The starting design is a helical minibinder of 92 residues, set against the RNA 2',3'-cyclic phosphodiesterase of Aminivibrio. Every structure here is computed, and each effect comes from comparing predicted interfaces, not from measurement.

Target: MSGAVVRSFVCIPLPEAVKRTVEKQTAVTCREYPGLKWVGKELYHITLKFCGEHPVSVLEKFRKKAEYFISVNRPGTIRLRLGVPGAFPGLDRARTFFVGVEGETGKLEQLASLVESAASAAGMEKESRPFHPHVTLARTRRPERLELPSFTMDKPVEWDAKTILWLKSELRPWGAEYSTLQEWPLL

Starting design: MSEEERDRLTEAHREGILDGIMQVVIDYPAEGSADEIRDLLAESRSLRELRRAYERLLRRLEREGSPAARRSAEAVRALIRLVEEIERRARQ

The two are predicted to dock like this:
């Protein structure tokens, strides 16, 4: 009944070992806040651009623009590490519980800007919020006060980001489902 | 099953729709609309009632037209599609 629109976003996936580490590091908080809607580790990602909903024609224009900009700029791999936990918009009325992302964040922001430029050229709206790379861990059912544990780590958790995914997002009665529209390697 | 039973908004439906709200509202924060979207779910007793409430909200947001209203309208459209899918499954 709605027209042929597709909801999508562009992201960096996490390696499996990093996903397991994040899941392990959140286990205590998960037990302390069983009422939150916890994201399964298989869905962890770092969003570069939330595209929103667009017809297939806009999506195909975005694909062409993104492929062109990537082919010209040849973005390389990006060294990342897990940062500290936080909440959006803040701890007092948290809606999203997340872990931050650190490392070569300047390169990550440049990549997000490249994706944003391709999206704009395809007619998508620009993101007005500051770029704040993170991995969403849970969402609140209503805004609530969170007290976050300090991540205590023996060693930094680091990895190289090697790919960009463009994912379709569908809301289903059992939860969000993602499927790949495009994958682009970072060189 | 009666038409009334097929149209009933069950707790399983509410959990699934709440998951959807969390996805679209947080990804597209429209703070004023987020509470209204949740309240409409809580107030509705049937799938049809909920869908119509979201359709009324959507029409209001489309008339407002601001950037925030457009973000909220997109979220509400996604939720209407979710409710429609639940309605379809209830009738199969």
């Amino acid at each position: 009944m709605s027209g042929a629109v597709v909801r999508s976003f562009v992201c960096i996936p996490l390696p499996e070992a990093v996903k397991r580490t994040v899941e392990k590091q959140t286990a205590v908080t998960c037990r302390e806040y069983p009422g939150l809607k916890w994201v399964g580790k298989e869905l962890y990602h770092i969003t570069l651009k939330f595209c929103g909903e667009h017809p297939v024609s806009v999506l195909e224009k975005f694909r062409k623009k993104a492929e062109y900009f990537i082919s010209v700029n040849r973005p390389g791999t990006i060294r990342l590490r897990l940062g500290v936990p936080g909440a959006f918009p803040g701890l007092d009325r948290a809606r999203t519980f997340f872990v931050g992302v650190e490392g070569e964040t300047g390169k990550l922001e440049q990549l997000a800007s490249l994706v944003e430029s391709a999206a704009s050229a395809a007619g998508m709206e620009k993101e007005s919020r500051p770029f704040h790379p993170h991995v969403t861990l849970a969402r609140t059912r209503r805004p609530e006060r969170l007290e976050l544990p300090s991540f205590t780590m023996d060693k930094p958790v680091e990895w190289d980001a090697k790919t960009i995914l463009w994912l379709k997002s569908e809301l289903r009665p059992w939860g969000a489902e993602y499927s790949t529209l495009q994958e682009w390697p970072l060189l | 099953m009666s038409e009334e039973e097929r149209d009933r908004l069950t707790e399983a439906h509410r959990e699934g729709i709440l998951d959807g709200i969390m996805q679209v509202v947080i990804d597209y924060p429209a703070e004023g609309s987020a509470d209204e979207i949740r309240d409409l779910l809580a107030e509705s007793r049937s799938l049809r009632e909920l869908r119509r409430a979201y359709e009324r909200l959507l029409r209001r947001l489309e008339r407002e037209g601001s950037p925030a209203a457009r973000r909220s309208a997109e979220a509400v459209r996604a939720l209407i599609r979710l409710v429609e899918e639940i309605e379809r499954r209830a009738r199969q």

The binder's helix 2 lies along an arginine-rich surface, reaching target R7, R95, R139 and R141 as well as F50. Helix 3 approaches target R142, while helix 5 runs from target E53 to the stretch between L171 and W174. All swaps are in the binder.

## Round 1: Y28 and R81

Y28->S/R81->N changes a helix 2 tyrosine resting on target F50 and a helix 5 arginine salt-bridged to target E53.

The pair is predicted to destabilize the complex. Neither new residue keeps a steady contact. Binder R77 takes over the bridge to E53, so the missing aromatic ring may be the greater cost.

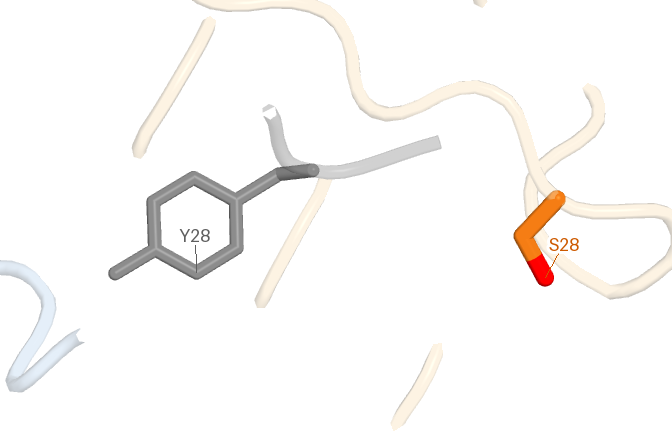
Y28->S with the old binder overlaid on the new pose, old side chain gray and new orange; target residues, blue in other close-ups, are too distant to draw. Only one of the repeated predictions is pictured each time, with dashes for its possible hydrogen bonds; the description keeps to bonds found in a majority of the models.

## Round 2: M22 and D35

Next comes M22->A/D35->E. In helix 2, M22 lies against target K37, R139, T140 and R141; in helix 3, D35 has no steady partner.

Predicted affinity is higher, and this becomes the best design so far. A22 only grazes the target, E35 forms a salt bridge with target R142, and binder D19 gains one with target R141. Less bulk and a longer acid may both suit this basic patch, though their effects can't be separated.

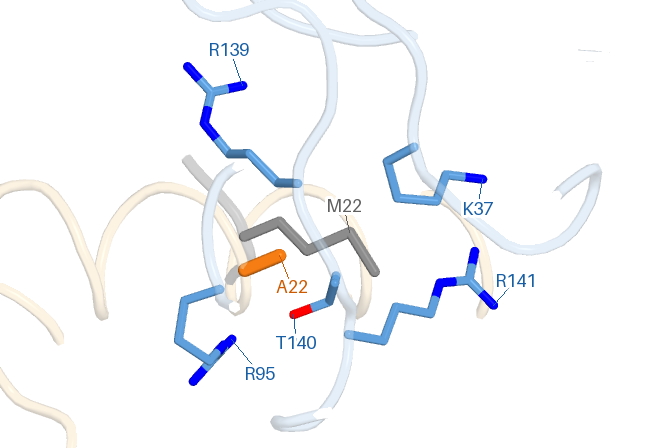
M22->A beside target K37, R95, R139, T140 and R141.

## Round 3: Y28 and E87

Y28->D/E87->Q replaces the ring touching target F50, along with a helix 5 glutamate that has no steady contact.

This is expected to hurt. D28 leaves F50 and just brushes target R95, Q87 stays unengaged, and binder I26 loses its backbone hydrogen bond to target R129. Even near arginines, a small acid seems a poor substitute for the ring.

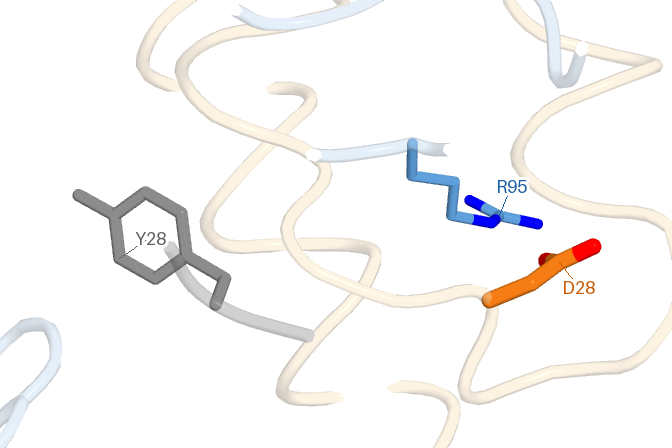
Y28->D near target R95, with the old binder overlaid on the new pose.

## Round 4: Q23 and R38

In Q23->V/R38->Q, the helix 2 glutamine starts against target R139. R38, in helix 3, leans on target R142 and hydrogen-bonds to the backbone of R141, despite nearby positive charges.

Predicted affinity is much lower. V23 touches target L171 instead, and Q38 keeps only the hydrogen bond. Binder D27 also loses its salt bridge to target R7, suggesting that helix 2 sits less well.

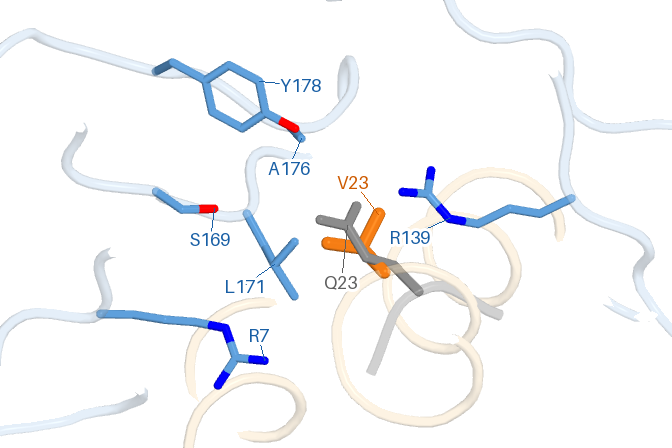
Q23->V among target R7, R139, L171, A176 and Y178.

## Round 5: Y28 and E85

Y28->R/E85->L alters both main contact helices. Y28 meets target F50, while E85 bridges to target R172 and rests against P173.

The swaps are predicted to destabilize the complex severely. No reliable binding arrangement emerges, so contacts can't explain the result. Losing a ring and an acid while adding positive charge plausibly suits this basic surface badly.

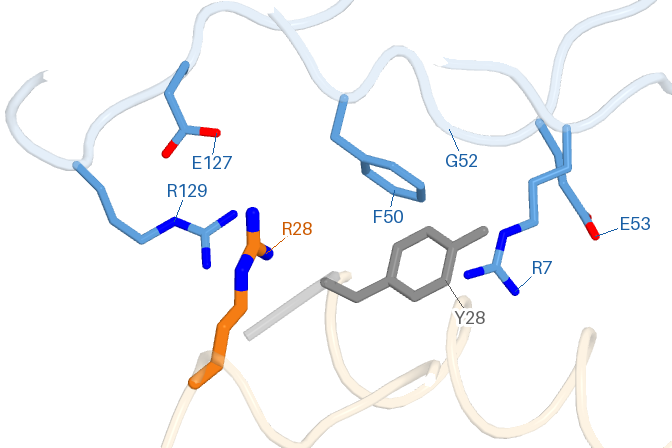
Y28->R overlaid on the earlier design's pose, near target R7, F50, E53 and R129.

## Round 6: E31 and R89

E31->R/R89->E reverses two charges. E31, in helix 3, forms a salt bridge with target R95; R89, in helix 5, lies on target W174, close to R172.

The reversals are expected to hurt considerably. R31 now puts like charge beside R95, and E89 touches target P173 instead of W174. Repulsion at position 31 is a likely contributor.

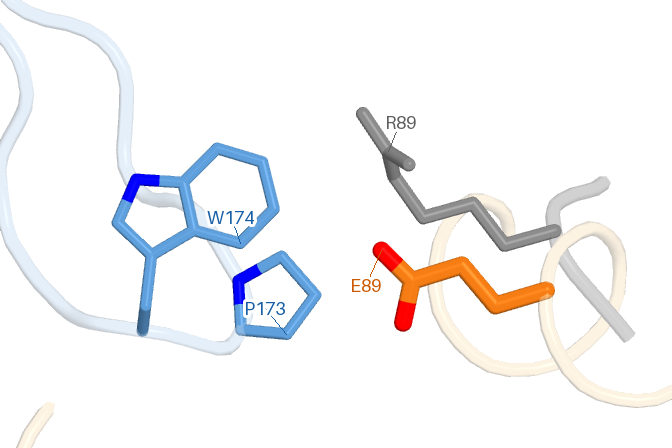
R89->E beside target P173 and W174.

## Round 7: V25 and I26

V25->P/I26->L changes neighbors in helix 2. V25 skims target R95, while I26 nestles against R95 and R139 and makes a backbone hydrogen bond to target R129.

Predicted affinity is far lower. P25 reaches target F50, but L26 makes only glancing contacts, and binder D27 loses both target R7 and F50. Proline lacks the backbone NH that a helix relies on and may distort this segment.

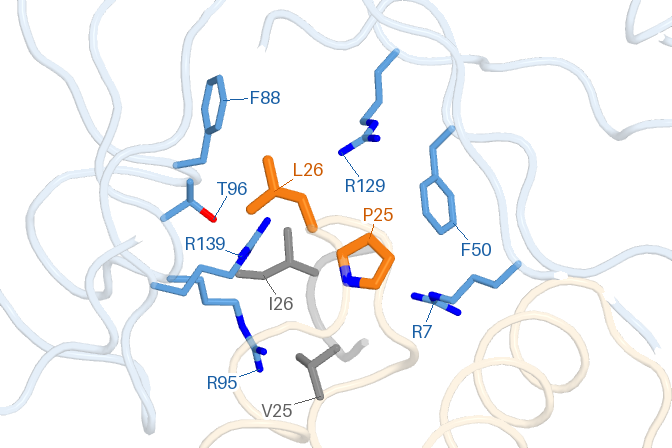
I26->L and V25->P among target R7, F50, R95, T96, R129 and R139.

## Round 8: E15 and A78

With E15->N/A78->D, the residues changed are a helix 2 glutamate bridged to target R141 and a helix 5 alanine lightly touching target R7, E53 and L171.

The complex is predicted to be strongly destabilized. N15 touches R141 without a salt bridge. D78 gains one with R7 but also sits near the negative E53, so this spot may have little tolerance for an acid.

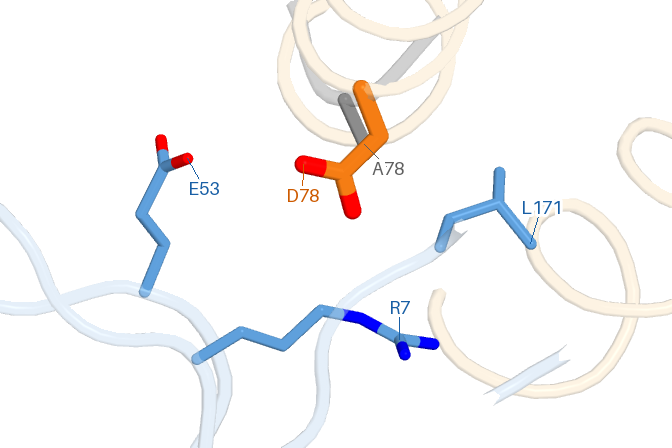
A78->D beside target R7, E53 and L171.

## Round 9: P29 and E74

P29->G/E74->S swaps a loop proline lying against target R129 and a helix 5 glutamate that now sits near target E125.

Together they are expected to help, and this is the new best design so far. G29 has only faint contact with R129, S74 has no steady partner, and binder Y28 gains target G52. Relieved repulsion or a more flexible loop may outweigh the salt bridges lost by binder E15 and D19.

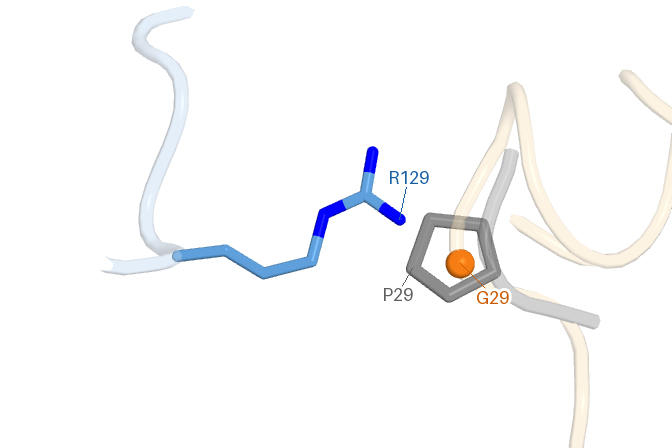
P29->G beside target R129.

## Round 10: Y28 and E31

Before Y28->R/E31->M, the tyrosine covers target F50 and G52, and the glutamate lies against target R95.

Predicted affinity ends up much lower. R28 retains F50 but not G52, M31 hardly reaches R95, and binder E15 and L18 let go of target R141. Touching F50 is apparently not enough; ring shape and overall charge may matter too.

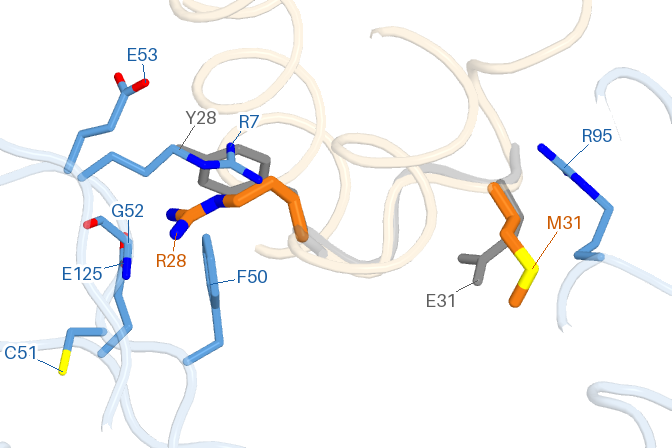
Y28->R and E31->M near target R7, F50, G52, E53 and R95.

## Round 11: E31 and R38

E31->K/R38->G changes two helix 3 residues, which rest against target R95 and R142 respectively.

The combination is predicted to destabilize the complex. K31 scarcely meets R95, and G38 has no steady contact. Lysine probably suits the arginine poorly, while glycine gives up side-chain contact and can loosen a helix.

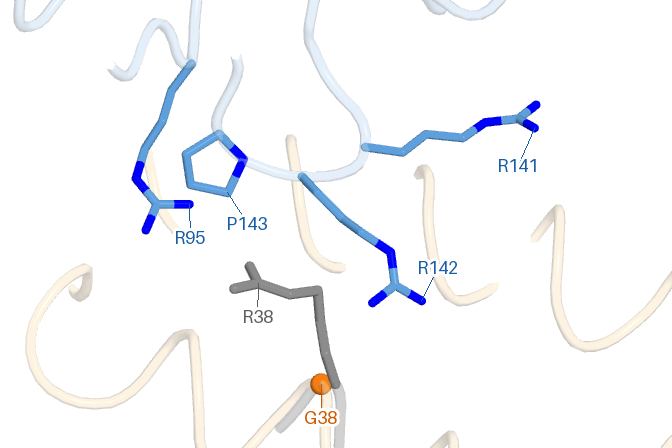
R38->G near target R95, R141, R142 and P143.

## Round 12: L82 and E85

L82->Q/E85->A edits helix 5, where L82 fits against target L171, R172 and P173, and E85 bridges to R172 and touches P173.

Expected to hurt badly, the pair is set aside. Q82 keeps L171 and hydrogen-bonds to the backbone of R172, while A85 just grazes P173. One hydrogen bond seems poor repayment for nonpolar contact and a salt bridge.

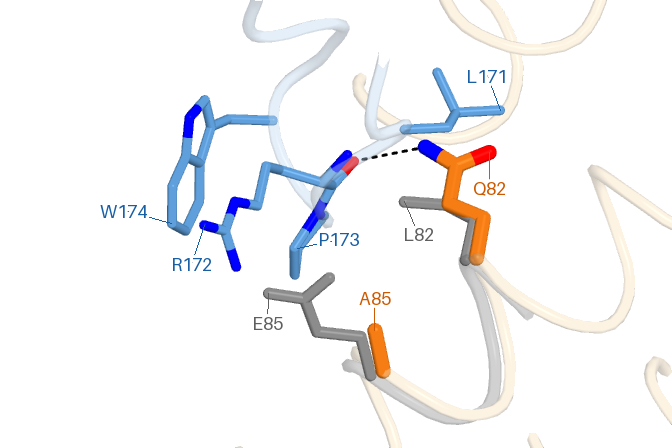
L82->Q and E85->A against target L171, R172, P173 and W174.

## Round 13: I26 and R81

I26->Q/R81->H replaces the isoleucine lying against target R95 and R139 and the arginine bridged to target E53.

Predicted affinity is about the same, so the best design so far stands. Q26 keeps the backbone bond to target R129, touches T96 and hydrogen-bonds to T136 and R139, while H81 hydrogen-bonds to E53. The new polar contacts may make up for those lost.

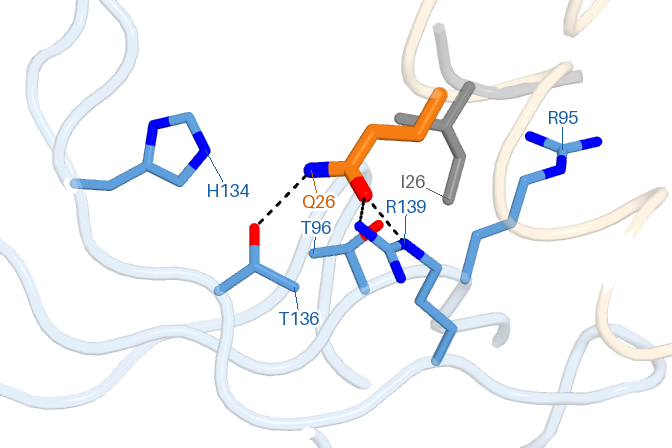
I26->Q among target R95, T96, H134, T136 and R139.

## Round 14: D27 and R89

In D27->E/R89->V, the helix 2 aspartate bridges to target R7, touches F50 and makes a backbone hydrogen bond to R129. Binder R89 lies on target W174.

The swaps are expected to make little difference and are not kept. E27 preserves the aspartate's contacts, while V89 has no steady partner. Either acid seems to serve, and the W174 contact looks dispensable.

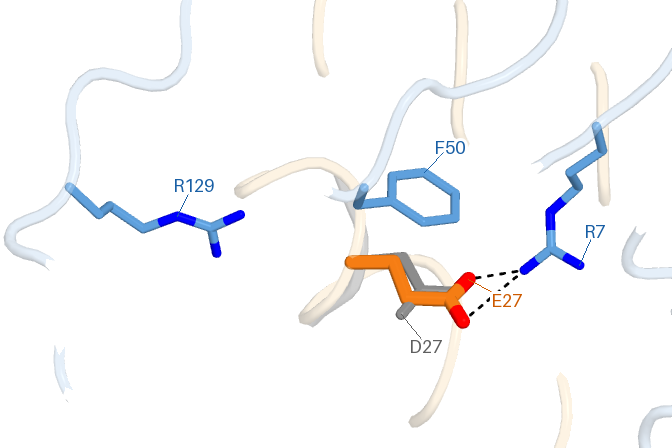
D27->E beside target R7, F50 and R129.

## Round 15: E15 and D27

E15->W/D27->Y puts aromatics in place of two helix 2 acids, one touching target R141 and the other target R7, F50 and R129.

This is predicted to destabilize the complex greatly. The binder finds no dependable placement, leaving no contacts to interpret. Added bulk and the loss of two negative charges are both plausible causes.

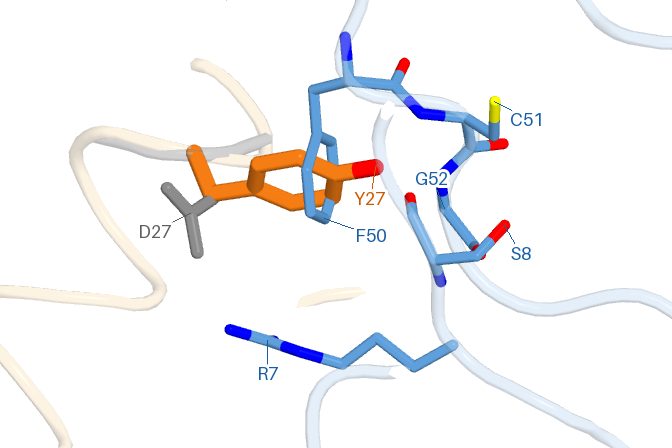
D27->Y overlaid on the earlier design's pose, near target R7, F50 and G52.

## What the predictions favor

The best design overall comes from round 9 and carries M22->A/D35->E/P29->G/E74->S. Its modelled interface is confident, and its predicted affinity is far higher than at the start.

Final design: MSEEERDRLTEAHREGILDGIAQVVIDYGAEGSAEEIRDLLAESRSLRELRRAYERLLRRLEREGSPAARRSASAVRALIRLVEEIERRARQ

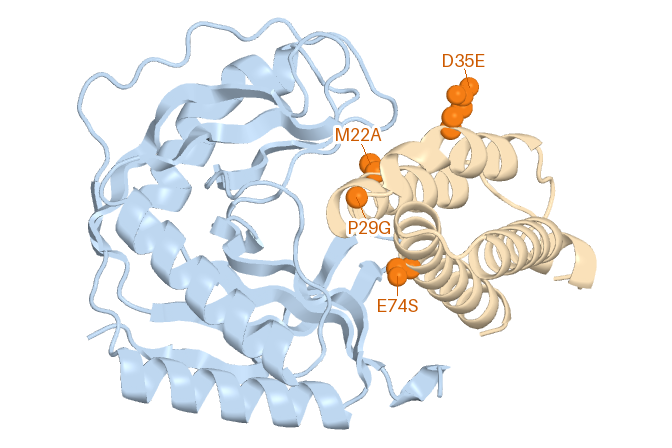
The final complex, with the target pale blue, the binder pale orange and side chains that differ from the start as orange spheres.

Because swaps came in pairs, preferences at single positions are inferences. The predictions favor acids facing the target's arginines: aspartate or glutamate at binder position 27 for R7, and glutamate at 15, 31 and 85 for R141, R95 and R172. They also favor tyrosine at 28 over target F50 and leucine at 82 against target L171 to P173. Binder Q23 and R38 appear worth keeping, despite the like charges around the latter.

Binder position 26 seems to accept isoleucine or glutamine with its backbone bond to target R129 intact, and 81 an arginine or histidine that reaches target E53. Small residues suit 22, 29 and 74. The changes to avoid are proline within helix 2, positive charge at 28 or 31, an acid at 78, and bulky aromatics replacing the acids at 15 and 27.